The starting design was a 125-residue nanobody that lay against a helical surface of its target, a DUF4286 family protein from a Chitinophagaceae bacterium.

Target sequence: MIVYNITMQVSWAVHVAWRQWLADEYLPAILATGLFTHYQLVRVMEVDEEEGATYAMQLYSSDIQTFREFRNSHLPGLQNIERNLWGDNVFSFNSLMEVIN

Starting nanobody: QVQLVETGGGLVQTGGSLRLSCKASGRTSGTKAMGWFRQAPGKERDFVAKIILSRGSATYADSVKGRFTISRDNASNMVYLLMNNLKPEDTAVYYCAASPLAGSSLLLEGGYAYWGQGTQVTVSS

Predicted complex (target, then binder):
Amino acid sequence: MIVYNITMQVSWAVHVAWRQWLADEYLPAILATGLFTHYQLVRVMEVDEEEGATYAMQLYSSDIQTFREFRNSHLPGLQNIERNLWGDNVFSFNSLMEVIN
Amino acid sequence: QVQLVETGGGLVQTGGSLRLSCKASGRTSGTKAMGWFRQAPGKERDFVAKIILSRGSATYADSVKGRFTISRDNASNMVYLLMNNLKPEDTAVYYCAASPLAGSSLLLEGGYAYWGQGTQVTVSS
Repeated sequence: MIVYNITMQVSWAVHVAWRQWLADEYLPAILATGLFTHYQLVRVMEVDEEEGATYAMQLYSSDIQTFREFRNSHLPGLQNIERNLWGDNVFSFNSLMEVIN
Repeated sequence: QVQLVETGGGLVQTGGSLRLSCKASGRTSGTKAMGWFRQAPGKERDFVAKIILSRGSATYADSVKGRFTISRDNASNMVYLLMNNLKPEDTAVYYCAASPLAGSSLLLEGGYAYWGQGTQVTVSS
């Protein structure tokens, strides 16, 4: 089981619009690829929130080859849209992890 | 990733018609929507029309409703813009665009991940 984790710092200026877009458009587009079995969206607690909120979206794929299909075929377009819509108001960092248990 | 090529632009008299075509190629499997934008000289790029490829549902800018029709042929990876009753105000470079999204962001140029190089449409009086 592979976890693709995306950490996103979202400025207060766009926070409401970004939350709506994430729920209505971005996450549905990711899930519609059929390449993830489930996900979690969590808010990161006990961090500096002066400039915005921090979220993590954890996307679970069955194996590394399934994740590589997402990365090669879908991720570049999704990243272009995120940058085009939000610019410097959203900063993203990702990790690729394996479930140990 | 996705390449888009527009054809069918040209010079036409007021009241005339043109049909623009957009061919999509490359890794198109993730594309959910395509659209048309236009940019007149010295202006920003404006939304014209978009279509959801799976069900063919279309949305139009108010300035073109009733005159323009967007359609698609999924088998050939083509999207078309039929432009009837053209006016001098329709003079612009027309751009085809593609998106993995299917929501309200498609009214904005930022909602599109891939763009063609554009085709000129000139409407003379």

All structures and effects described here were predicted by a model and remain unverified by experiment. Residues are numbered sequentially along each chain, not by an antibody convention.

CDR3 supplied most of the interface. Its Ser104 and Ser105 hydrogen-bonded to target Glu25, and its Leu101 lay against target Glu25 and Ile81. Binder Pro100 rested on target Leu78 and Ile81, and binder Ala113 on target Gly77 and Ile81, while binder Tyr114 touched Gly77 and bonded to its backbone. Elsewhere, framework Gln1 and CDR1 Arg27 both bonded to the backbone of target Asn72. Each mutant carried one swap in the best nanobody so far, termed the template.

## Mutant 1: position 103

Against the starting template, Gly103 to Tyr likely lost heavily on binding. This CDR3 glycine had only grazed target Glu25, and with tyrosine the model could not place the binder reliably. The loop may have lacked room for a ring, or needed backbone angles that suit glycine.

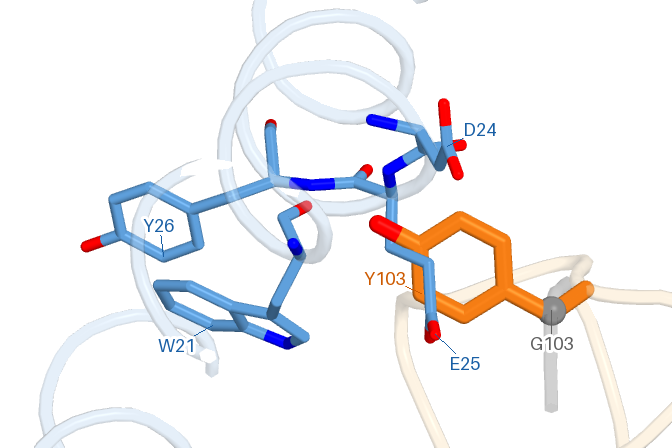
Gly103 to Tyr overlaid on the template pose, with the old residue in gray, the new in orange, and target Trp21, Asp24, Glu25 and Tyr26 in blue. The close-ups each come from a single predicted structure, whose polar contacts are dashed; the text goes by what most predictions agree on, which may be fewer bonds.

## Mutant 2: position 111

With Gly111 to Ala, the binder may well have bound far less avidly. The glycine, also in CDR3, had lightly touched target Ile81 and Leu85, whereas the mutant had no dependable pose. Those contacts did not explain why one methyl group cost so much in this template.

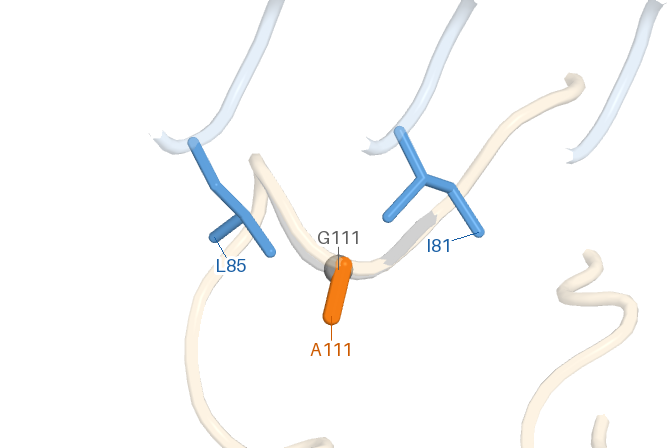
Gly111 to Ala overlaid on the template pose, beside target Ile81 and Leu85.

## Mutant 3: position 103

Versus the template, Gly103 to Leu was predicted to bind far worse. Glycine's faint contact with target Glu25 again gave way to an uncertain complex, suggesting that the difficulty extended beyond aromatic side chains.

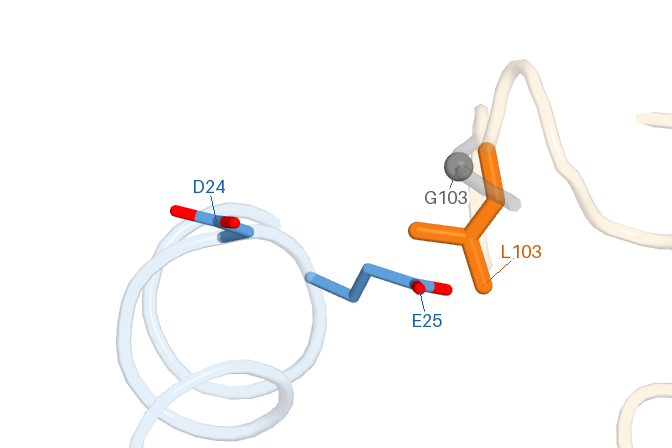
Gly103 to Leu overlaid on the template pose, near target Asp24 and Glu25.

## Mutant 4: position 104

Applied to this binder, Ser104 to Pro was predicted to benefit binding, and the mutant became the template. Serine's hydrogen bond to target Glu25 was replaced by packing of the proline ring against the same residue. Because proline restricts the backbone, it may have held CDR3 near its bound shape, outweighing the lost bond.

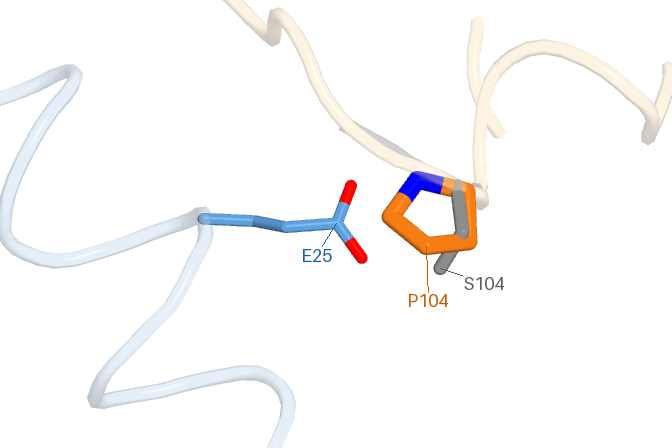
Ser104 to Pro, beside target Glu25.

## Mutant 5: position 114

Had Tyr114 to Asn been adopted, the target would be expected to be held about equally tightly, and the template was left unchanged. The CDR3 tyrosine had rested on target Gly77, while the shorter asparagine made no lasting contact. The ring therefore seemed to contribute little.

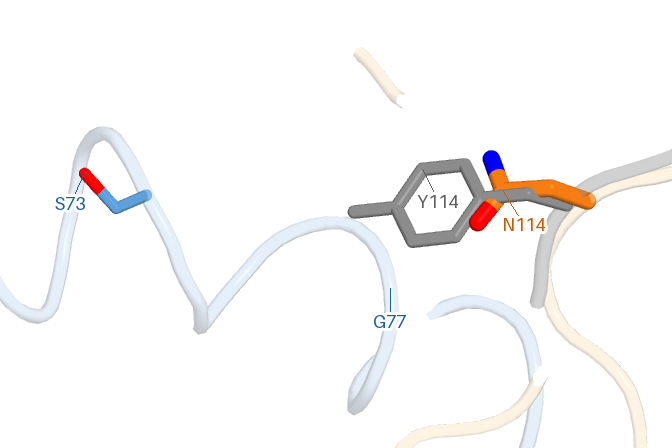
Tyr114 to Asn, with target Ser73 and Gly77.

## Mutant 6: position 113

The Ala113 to Asn mutant seemed, in the model, to bind far less strongly than the template. Alanine had fitted against target Gly77 and Ile81, but asparagine yielded no reliable arrangement. A glycine on a helix allows close approach, and a larger, polar amide was probably hard to accommodate there.

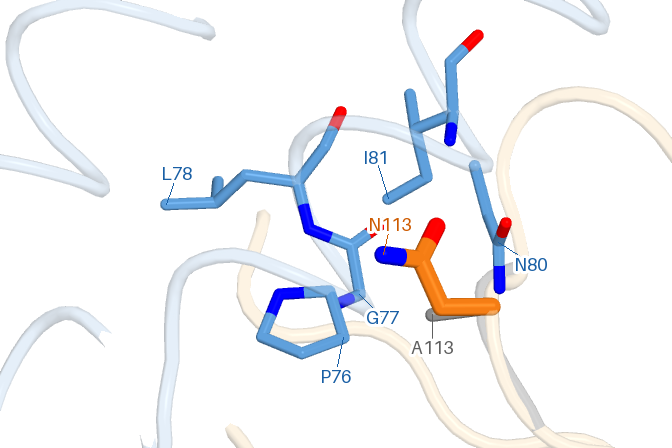
Ala113 to Asn overlaid on the template pose, among target Pro76, Gly77, Leu78, Asn80 and Ile81.

## Mutant 7: position 103

Against the template now carrying Pro104, Gly103 to Tyr likely lost by a wide margin once more. Glycine still only brushed target Glu25, and the tyrosine mutant could not be positioned with confidence. The neighbouring proline had apparently made this site no more tolerant.

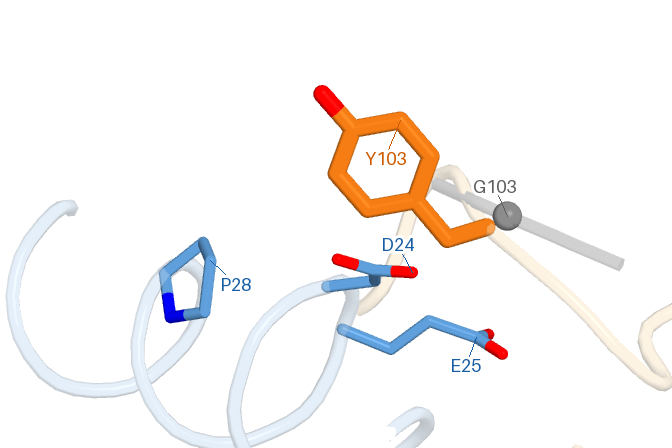
Gly103 to Tyr overlaid on the template pose, near target Asp24, Glu25 and Pro28.

## Mutant 8: position 104

With Pro104 to Arg, the binder was expected to bind much less avidly. Proline had lain against target Glu25, and although arginine could in principle pair with that acid, no convincing complex emerged. Loop shape perhaps mattered more than complementary charge.

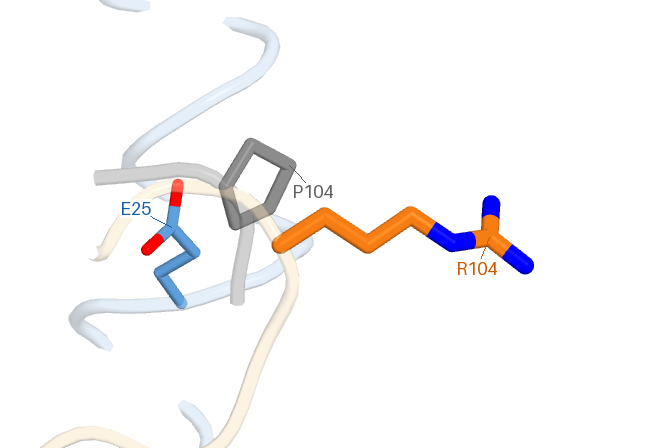
Pro104 to Arg overlaid on the template pose, beside target Glu25.

## Mutant 9: position 104

Compared with the template, Pro104 to Leu bound worse in the model. Leucine only skimmed target Glu25, where proline had sat closely. A nonpolar side chain alone thus appeared insufficient, consistent with a role for the ring's shape or rigidity.

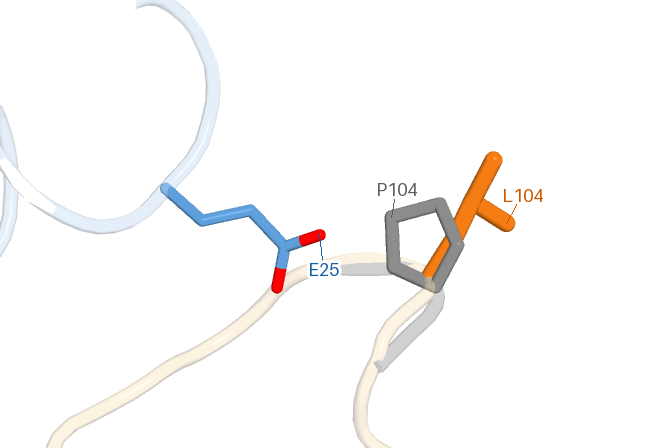
Pro104 to Leu, with target Glu25.

## Mutant 10: position 32

In the binder's CDR1, Lys32 to Phe was predicted to be detrimental to binding. Lysine had scarcely reached target Ala32, whereas phenylalanine packed against it. The added contact did not account for the loss, though a bulky ring may have been awkward at this edge of the interface.

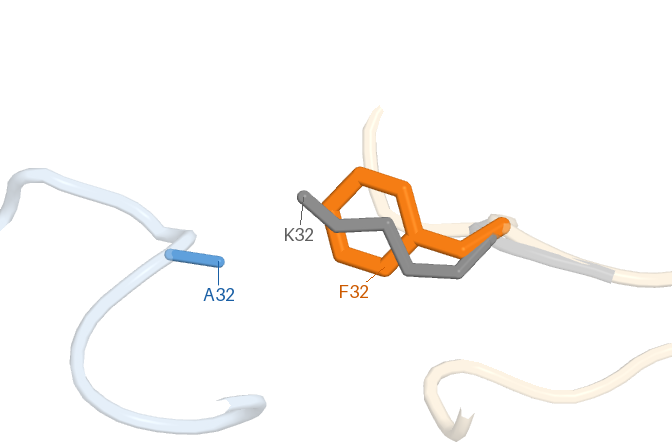
Binder Lys32 to Phe, beside target Ala32.

## Mutant 11: position 101

Had Leu101 to Ile been adopted, the predicted hold on the target would have been far weaker. Leucine had spanned target Glu25 and Ile81, yet its isomer left the binder without a trustworthy placement. Isoleucine branches nearer the backbone, so the fit probably depended on shape as well as hydrophobicity.

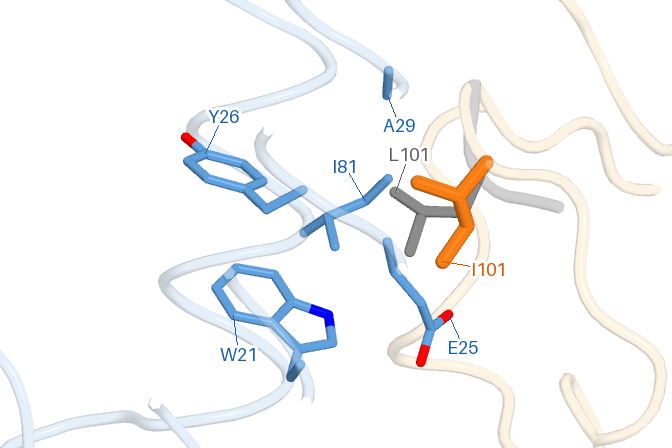
Leu101 to Ile overlaid on the template pose, among target Trp21, Glu25, Tyr26, Ala29 and Ile81.

## Mutant 12: position 111

Made again with Pro104 present, the Gly111 to Ala mutant seemed by prediction to bind more strongly than the template, and replaced it. Where glycine had merely brushed target Ile81 and Leu85, alanine packed against Leu85, as binder Leu108 now did too, plausibly forming a small hydrophobic cluster. The same swap had been strongly disfavoured in the starting design. As the two backgrounds differed only at position 104, the proline may have set the loop so that the methyl group could fit.

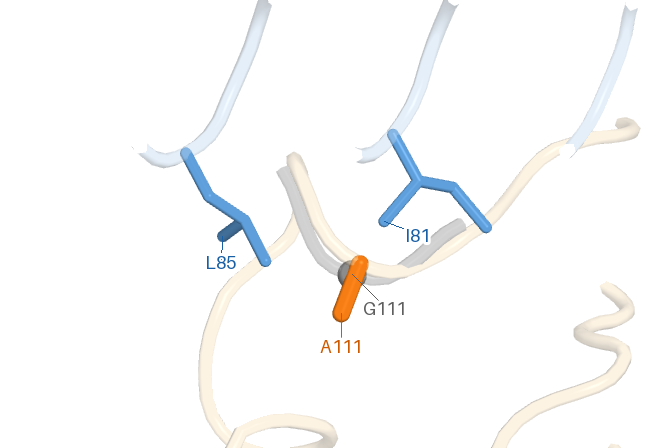
Gly111 to Ala, with target Ile81 and Leu85.

## Mutant 13: position 101

Against the new template, Leu101 to Asp likely lost severely on binding. Leucine's packing with target Glu25 and Ile81 gave way to an ill-defined complex. A carboxylate would presumably be repelled by the glutamate and poorly solvated beside the isoleucine.

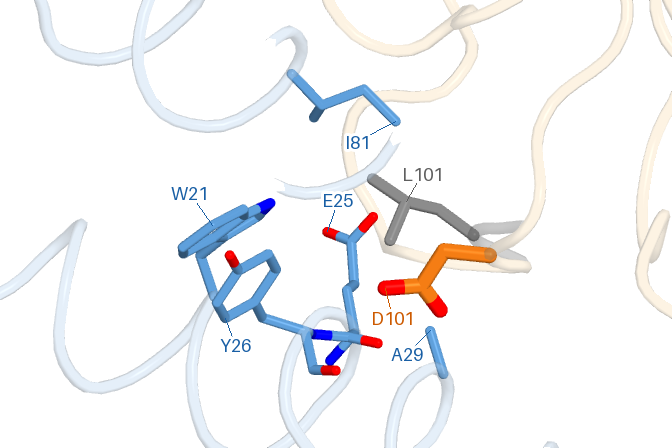
Leu101 to Asp overlaid on the template pose, among target Trp21, Glu25, Tyr26, Ala29 and Ile81.

## Mutant 14: position 104

With Pro104 to Leu, this time alongside Ala111, the binder was again expected to bind less avidly. Leucine made a hydrogen bond from its backbone to target Glu25 in place of proline's packing. As with the original serine, a bond here seemed worth less than the ring.

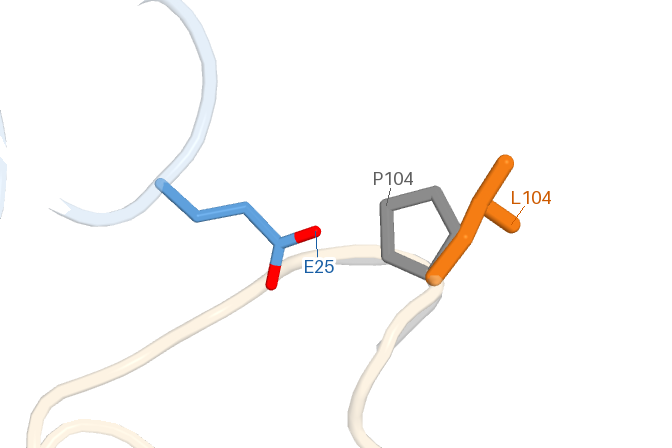
Pro104 to Leu, next to target Glu25.

## Mutant 15: position 103

Versus the template, Gly103 to His was computed to bind far worse. The glycine backbone had by now formed a hydrogen bond to target Glu25, and histidine gave no credible pose. Like tyrosine and leucine, it may have crowded or distorted this stretch of CDR3.

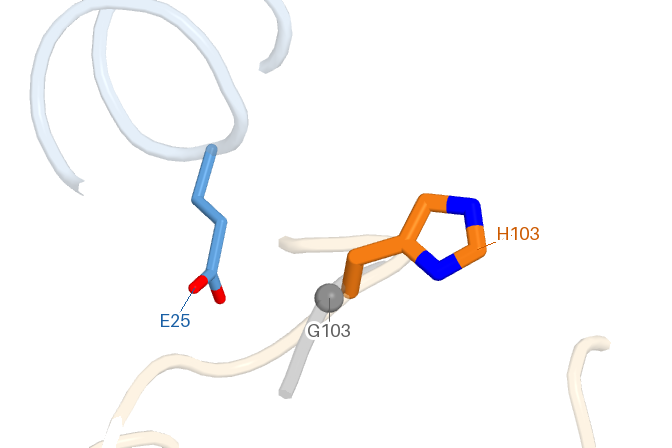
Gly103 to His overlaid on the template pose, beside target Glu25.

## Mutant 16: position 111

Applied to this binder, Ala111 to Ile was predicted to be highly detrimental to binding. Alanine had nestled against target Leu85, but with isoleucine the binder's position became uncertain. The space apparently admitted a methyl group and not a larger, branched side chain.

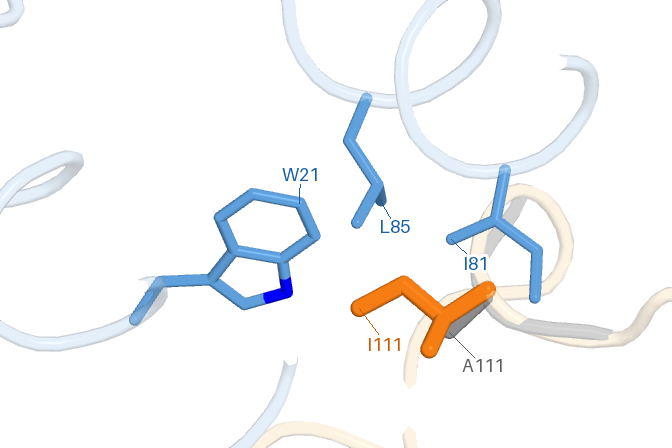
Ala111 to Ile overlaid on the template pose, near target Trp21, Ile81 and Leu85.

## Mutant 17: position 105

Had Ser105 to Ala been adopted, the modelled grip on the target would have been much weaker. Serine had bonded to target Glu25 through both backbone and side chain, and the mutant found no reliable orientation. Since alanine lacks only the hydroxyl, that group's bond to the carboxylate probably served as an anchor.

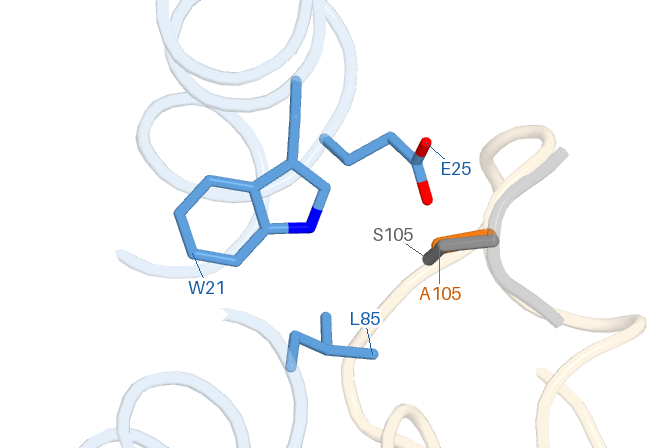
Ser105 to Ala overlaid on the template pose, with target Trp21, Glu25 and Leu85.

## Mutant 18: position 32

The Lys32 to Trp mutant appeared, as modelled, to bind less strongly than the template. Here lysine had hydrogen-bonded to the backbone of target Pro28, and tryptophan exchanged that bond for packing against target Ala32. Together with the phenylalanine result, this suggested that aromatic bulk was unsuitable.

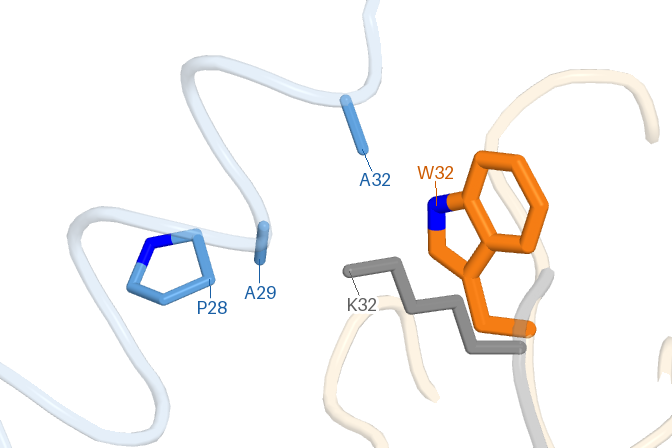
Binder Lys32 to Trp, with target Pro28, Ala29 and Ala32.

## Mutant 19: position 32

Against the template, Lys32 to Gln likely won on binding, and the swap was retained. Glutamine gave up the bond to the backbone of target Pro28 and only grazed target Ala29 and Ala32. Binder Arg27 regained its bond to the backbone of target Asn72, but binder Leu101 ceased packing against target Glu25, as did binder Leu108 and Ala111 against target Leu85. These contacts did not readily explain the gain, although a neutral, flexible side chain may have let CDR1 settle more easily.

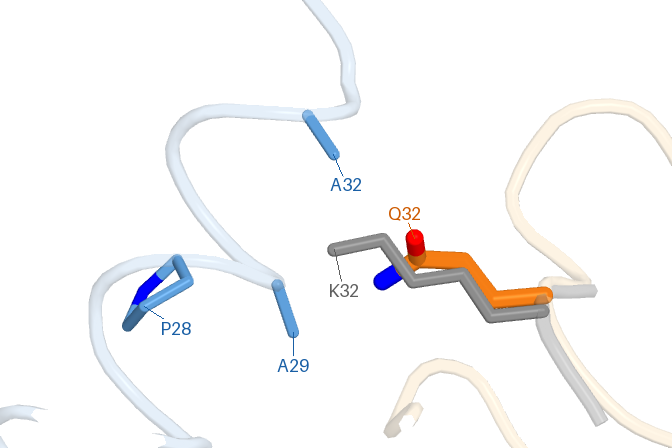
Binder Lys32 to Gln, with target Pro28, Ala29 and Ala32.

## The resulting design

The best design overall combined Ser104 to Pro, Gly111 to Ala and Lys32 to Gln. It was predicted to bind far better than the starting nanobody, and its interface was modelled with confidence.

Final nanobody: QVQLVETGGGLVQTGGSLRLSCKASGRTSGTQAMGWFRQAPGKERDFVAKIILSRGSATYADSVKGRFTISRDNASNMVYLLMNNLKPEDTAVYYCAASPLAGPSLLLEGAYAYWGQGTQVTVSS

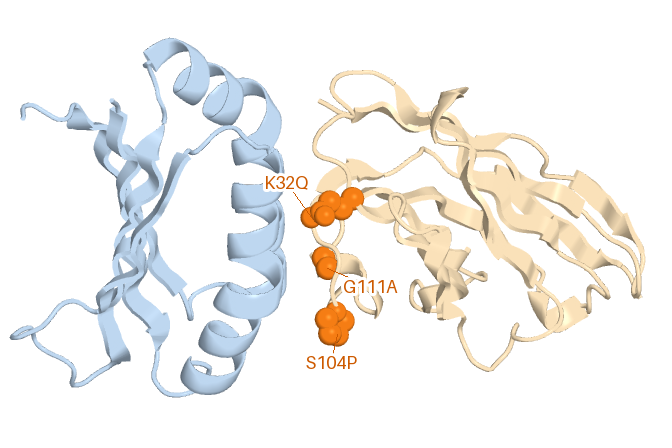
The whole final complex, with the target in pale blue, the binder in pale orange and the side chains that differ from the start as orange spheres.

The predictions favoured a binder whose CDR3 joined a polar anchor on target Glu25 to close nonpolar packing around target Ile81. The anchor called for the hydroxyl of binder Ser105, preceded by glycine at 103 and proline at 104. The packing came from binder Pro100, Leu101 and Ala113, with leucine's particular shape preferred at 101 and a small side chain at 113. Hydrogen bonds from binder Gln1 to target Asn72, from binder Arg27 to target Asn72 and Ser73, and from the backbone of binder Gly110 to target Asn84 completed the interface, although these binder residues, like Pro100, were never varied.

Elsewhere in the binder, the predictions favoured alanine at 111, but only once Pro104 was present, and neutral, polar glutamine at 32, while position 114 tolerated the loss of its ring. They argued against bulky residues at 103 and 111, isoleucine or an acid at 101, arginine or leucine at 104, an amide at 113 and aromatics at 32. On this surface, compact side chains and a well-shaped loop appeared to serve predicted binding better than added bulk.